# Fitting a minibinder to a DUF4123 protein

How does a small protein grip a surface that mixes bulky tryptophans with charged side chains and exposed backbone? Covering the greasy parts displaces water, but any polar group buried along the way needs a new partner. This site on a DUF4123 domain-containing protein poses that problem to a 67-residue minibinder with two helices.

The target sequence: MLESINKNRNLISALVNHHFCIENVTKSSVLEVLKVSNTEVLEFDEKFDWSFLSDENSNNTTKPFLLFTEINEWSYLIWNVWDFEETKQMALFLSKELNTKVYYFFVDPWIATCRWVLADKGNLLASYYESHGKILNNDGNSEIGNILKKEDYFEDKFWNLYNSICQSIEILNKQQNVILTKGYLSR

The starting binder: NEISFEQFMLKEAYKSLSHLLREYANEDDGGLKDVILDRIKRLQKEIEKQEKKLEKMIKEYEEKKRQ

This is the structural model for those sequences.
Amino acid sequence: MLESINKNRNLISALVNHHFCIENVTKSSVLEVLKVSNTEVLEFDEKFDWSFLSDENSNNTTKPFLLFTEINEWSYLIWNVWDFEETKQMALFLSKELNTKVYYFFVDPWIATCRWVLADKGNLLASYYESHGKILNNDGNSEIGNILKKEDYFEDKFWNLYNSICQSIEILNKQQNVILTKGYLSR
Amino acid sequence: NEISFEQFMLKEAYKSLSHLLREYANEDDGGLKDVILDRIKRLQKEIEKQEKKLEKMIKEYEEKKRQ
């Protein structure tokens, strides 16, 4: 089976940054809720210019995003904002306004950090933030977040949860064409 | 394009390093400071590796343009 067939590998690698999985929504519904009007739509391929997501395109009031919608039952928003409370509020906001499930994920083995926020229709189901073995946030109804075995290692906690919920990596490995919407969000 | 992707990933690594350096400066527990310092050293080595990879990619691109 084959080597460079998966043209989406760089997009999959980008998902490990700060991203939101949004259940059962259309592109237009997400853009309407986010109040974004100046976007560009393109088919993702090897020519995509990743400098779009770099800090040089960010300022005090706006930050770039990528949105790819309707990948089976999921849409994905990449928005590299580091503040945990800000990302938690975005997940809650999106889940309320879109009346659906929104799951934020972040893992970075280099800084021994993982985070998630699980929201449904504006309700916090779980939120979690761990860095260097210190738990900095663990809130909400933890039943979904407690599907995980108690692992000593933060990466095992993260991947067990992530793979049980979104399956975004498996889905994108099989996706033939991905349509991206790119634009800027107010901070 | 692969060059812009490597540049993006490298910038994300610089952000991670910046976070580690800030955590190291603010951490009072000597044992945890040692853990953070070890992560800083490992990330610096990976950044150096990725910088060399990016440099090679850029040189190859520039050679193609001269043709």

None of these binders has been made or assayed, so every structure and outcome is computed rather than measured. Each trial edits the reference, meaning the best design so far, and is compared with it.

## 1. What does N1D/S4Y/R42M do?

Predicted affinity is far lower, and the variant cannot be placed reliably on the target. In the reference, binder Asn1 pairs its backbone with target Glu46 and Phe48, while binder Ser4 hydrogen-bonds to the backbone of target Phe48 and Trp50. A tyrosine probably cannot fit that snug spot. Binder Arg42 only grazes target Trp110, but no single edit can be blamed.

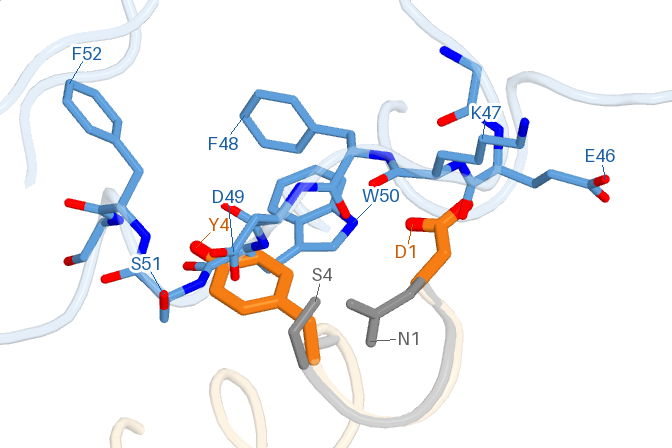
S4Y and N1D laid onto the earlier pose near target Glu46, Phe48 and Trp50, with old side chains gray, new ones orange and target residues blue. In every panel, a dashed line is a polar contact in that particular model; some don't hold up in repeat predictions, and the text doesn't count them.

## 2. How does E2D/F5L/L32F fare?

It has much lower predicted affinity and no dependable pose. The reference's Glu2 forms a salt bridge with target Arg9, its Phe5 rests against target Asn10 and Trp50, and its Leu32 meets target Lys134. Shortening the first two side chains may put their partners out of reach.

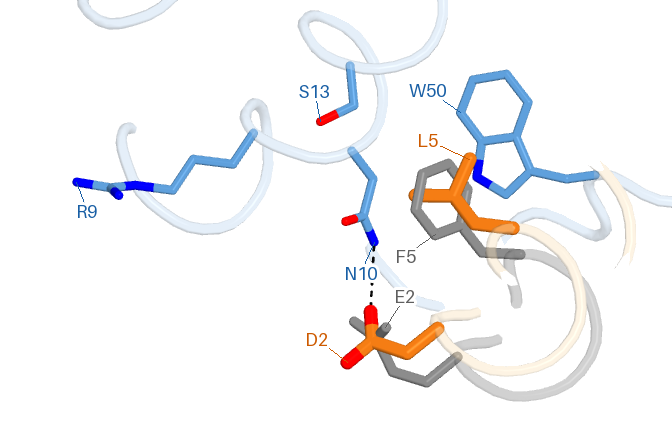
F5L and E2D beside target Arg9, Asn10 and Trp50.

## 3. What comes of F5V/S16Y/R39P?

Predicted affinity ends up far lower, with the binding geometry uncertain. Each edit is a plausible cause. Valine lacks the ring of binder Phe5, tyrosine may crowd the spot where binder Ser16 hydrogen-bonds to target Asp108, and proline is likely to disrupt the second helix.

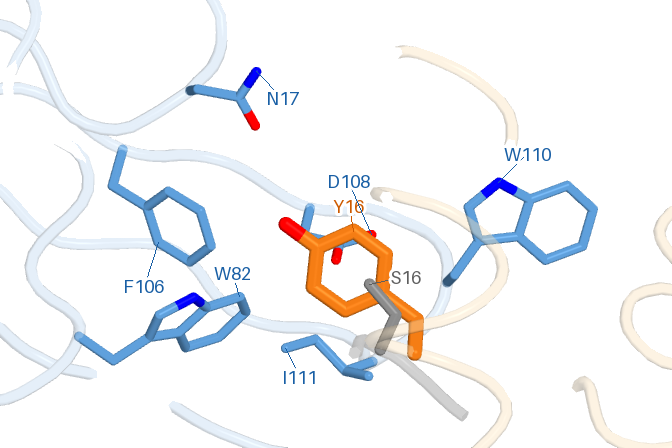
S16Y laid onto the earlier pose, near target Trp82, Asp108 and Trp110.

## 4. Does F5Y/L20F/E46I change the fit?

Yes: predicted affinity is much lower, and no convincing complex emerges. In the reference, binder Phe5, Leu20 and Glu46 lie against target Trp50, Ile111 and Trp110, respectively. Added bulk or branching may upset that packing, though the edits cannot be separated.

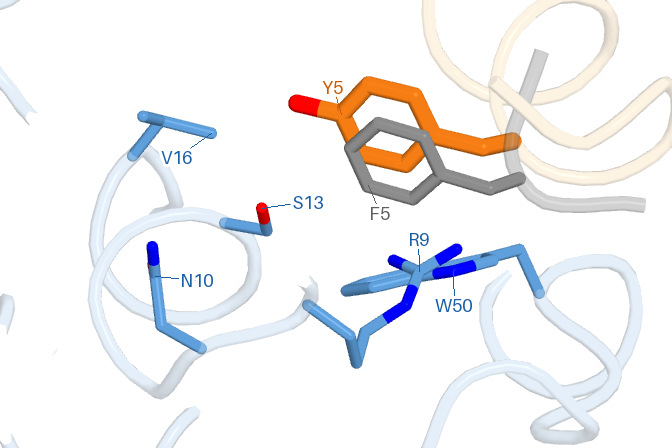
F5Y among target Asn10, Ser13 and Trp50.

## 5. What happens with K15R/E23D?

Predicted affinity is higher, and both edits enter the reference. On the first helix, binder Arg15 keeps the contact with target Trp82 but lacks lysine's salt bridge to target Asp55. Where binder Glu23 hydrogen-bonds to target Ser131 and His132, the shorter Asp23 bonds to His132 and nestles against it. Elsewhere, binder Lys11 picks up target Ser54, and binder Arg39 leaves target Ala112. Arginine's flat, charged end may suit the tryptophan ring, but either edit could supply the gain.

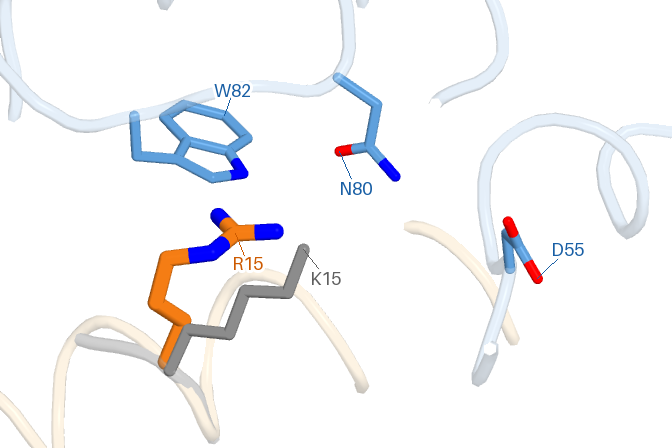
K15R with target Asp55, Asn80 and Trp82.

## 6. Does Y14K/H19Q/D38S make a difference?

The variant has higher predicted affinity and becomes the reference. Binder Gln19 sits against target Ile111, just as His19 does, while binder positions 14 and 38 have no lasting target contact before or after. The contacts do not explain this gain.

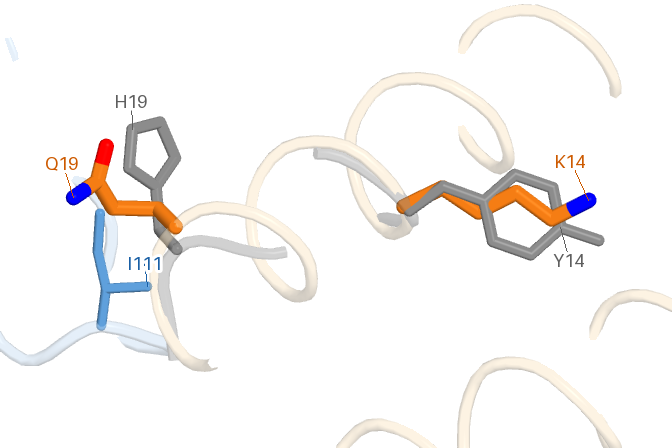
H19Q and Y14K, shown with target Ile111.

## 7. Where does E27Q/R42K lead?

Predicted affinity is about the same, so the reference stays. In the binder's loop, glutamine gives up Glu27's salt bridge to target Lys134, while binder position 42 still only brushes target Trp110. Binder Leu32 loses packing, binder Leu20 gains contact with Trp110, and binder Arg39 moves its hydrogen bond from target His132 to the backbone of Pro109. The salt bridge may be worth little, or the new contacts may compensate.

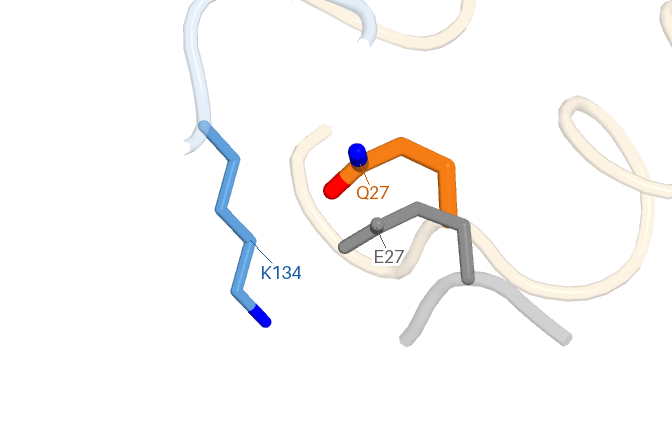
E27Q next to target Lys134.

## 8. What is the effect of K11Y/D23S/L43S?

The result is far lower predicted affinity. Binder Tyr11 keeps lysine's packing but loses its salt bridge to target Glu56. Binder Ser23 gives up the hydrogen bond to target His132 and hardly reaches it, and binder Ser43 only skims target Trp110, where leucine packs. Serine seems too small for one or both places, despite new contacts from binder Arg15 and Arg42.

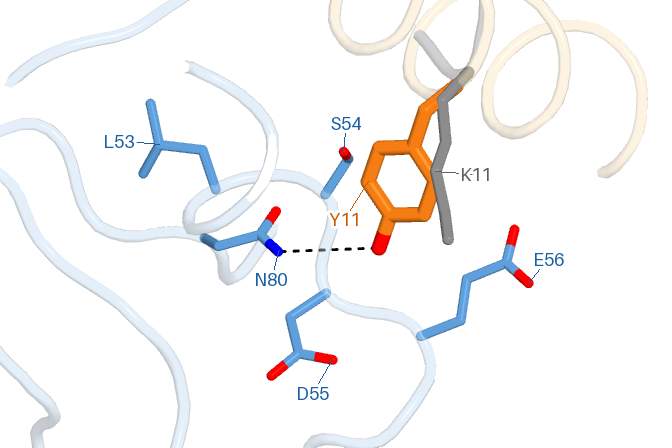
K11Y near target Ser54, Asp55 and Glu56.

## 9. How does K11A/E12R/Y61D compare?

Predicted affinity is essentially unchanged, and the edits are not kept. Binder Ala11 loses lysine's contacts with target Ser54 and Glu56. Binder position 12 trades packing against target Trp82 for hydrogen bonds to target Asn17 and the backbone of Ala14, while binder position 61 stays off the interface. Gains and losses may cancel.

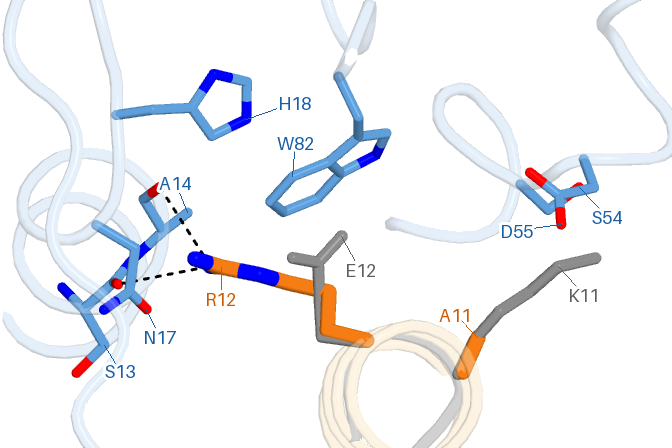
E12R and K11A with target Ala14, Asn17, Ser54 and Trp82.

## 10. What follows from F5S/L20W?

Predicted affinity is much lower, and the binder finds no trustworthy position. Serine removes the ring that the reference sets against target Asn10, Ser13 and Trp50. Tryptophan may also be too large for binder Leu20's place beside target Ile111.

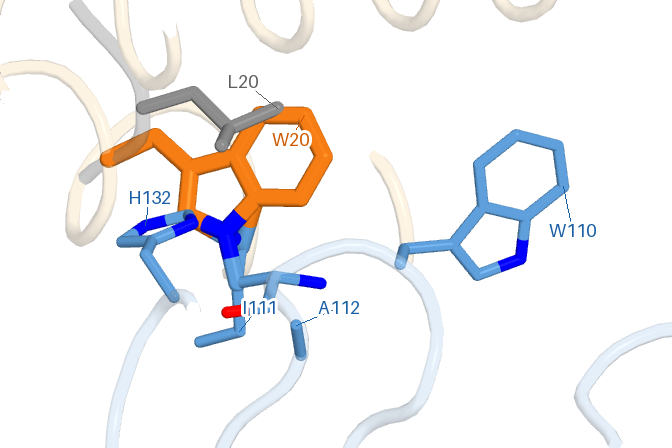
L20W beside target Trp110, Ile111 and His132.

## 11. What does L20K/E27H bring?

It brings far lower predicted affinity. Binder Lys20 still lies against target Ile111 and adds a hydrogen bond to the backbone of target Trp110. However, binder His27 loses the salt bridge to target Lys134, and binder Asp23 loses its bond to target His132. Since trial 7 tolerates losing that bridge, a charge in the greasy spot at position 20 is the likelier cause.

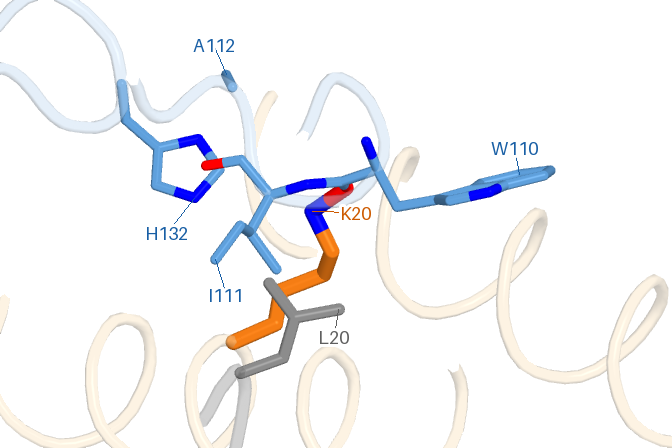
L20K near target Trp110, Ile111 and His132.

## 12. And what about F5A/L20W?

Predicted affinity is again far lower, with no reliable pose. Alanine suits a helix better than the serine of trial 10, yet it likewise offers target Trp50 no ring. Both trials also carry L20W, so either binder position could be responsible.

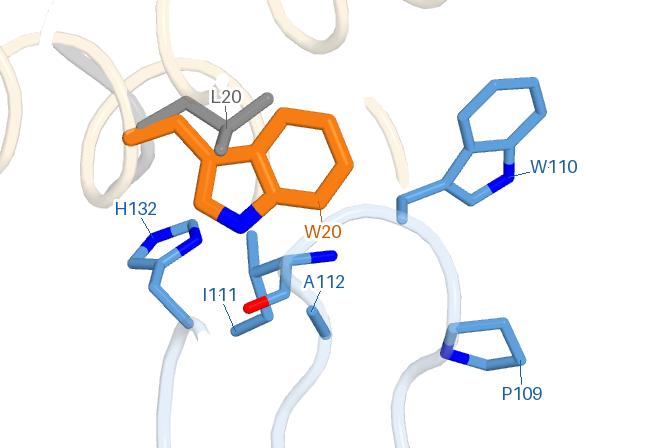
L20W laid onto the earlier pose, with target Trp110, Ile111 and Ala112.

## 13. Does S4T/F5Y/I36L shift the prediction?

It does, toward lower affinity. Binder Thr4 keeps the hydrogen bond to target Trp50's backbone but drops the one to Phe48, and binder Tyr5 loses contact with target Ser13. Binder Leu36 meets target His132 as isoleucine does, but nearby binder Leu32 comes away from His132 and Lys134. These closely fitted spots appear sensitive even to similar side chains.

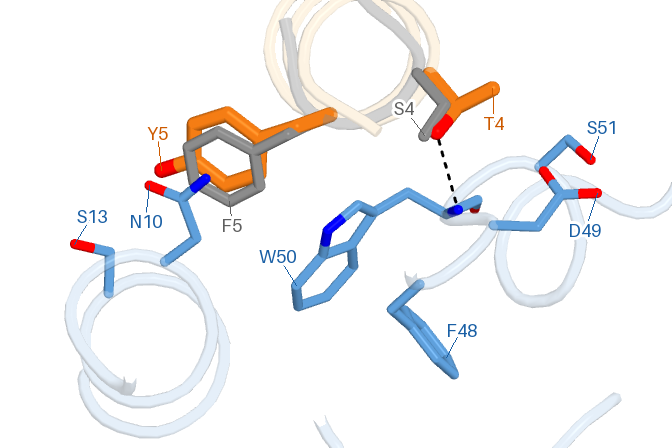
S4T and F5Y with target Asn10, Ser13, Phe48 and Trp50.

## 14. How does K11S/R39N turn out?

Predicted affinity holds roughly level, leaving the reference in place. Binder Ser11 loses the salt bridge to target Glu56, and binder Asn39 lacks arginine's hydrogen bond and packing with target His132. Binder Leu20 and Arg42 gain contact with target Trp110, which may offset the losses.

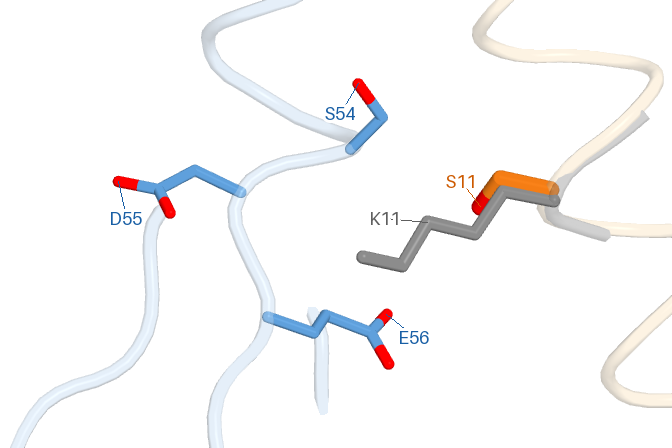
K11S beside target Ser54, Asp55 and Glu56.

## 15. What changes with A13L/K56R?

Predicted affinity is higher, and both edits are kept. On the first helix, binder Ala13 has no lasting target contact, whereas the longer Leu13 reaches target Trp110. Binder position 56 stays off the interface either way. Covering more of the tryptophan with a nonpolar side chain is the likely explanation, although A13L is not tried alone.

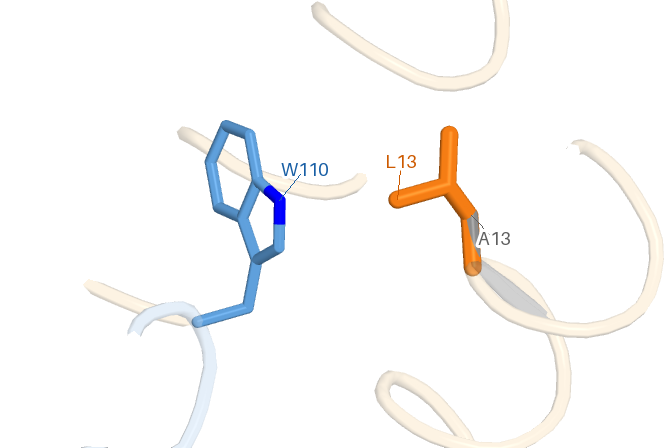
A13L next to target Trp110.

## What this target wants

The best design carries A13L/Y14K/K15R/H19Q/E23D/D38S/K56R, from trials 5, 6 and 15. Its predicted affinity is far higher than the starting binder's, and its interface is modelled with confidence.

Its sequence: NEISFEQFMLKELKRSLSQLLRDYANEDDGGLKDVILSRIKRLQKEIEKQEKKLERMIKEYEEKKRQ

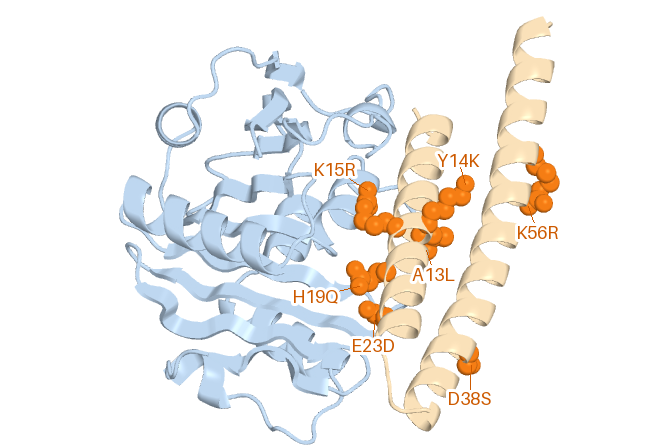
The final complex, with the target pale blue, the binder pale orange and side chains that differ from the start as orange spheres.

The predictions favor nonpolar side chains of fitting size on the target's greasy residues: binder Phe5 and Phe8 on target Trp50, binder Leu13 and Leu43 on target Trp110, and binder Leu20 on target Ile111. Between these, they favor small hydrogen-bonding residues, with binder Ser4 at the target's backbone and binder Ser16 at target Asp108. Target Trp82 appears to suit an arginine at binder position 15, and target His132 an aspartate at 23, supported by binder Leu32 and Ile36.

The salt bridges from binder positions 11, 15 and 27 look more negotiable, since each is lost in some variant without lowering predicted affinity. Because the edits come in groups, the cautions are inferences too. The predictions disfavor replacing binder Phe5, enlarging Ser4 or Ser16, putting a ring or a positive charge at 20, shrinking both 23 and 43 to serine, and placing proline within the second helix.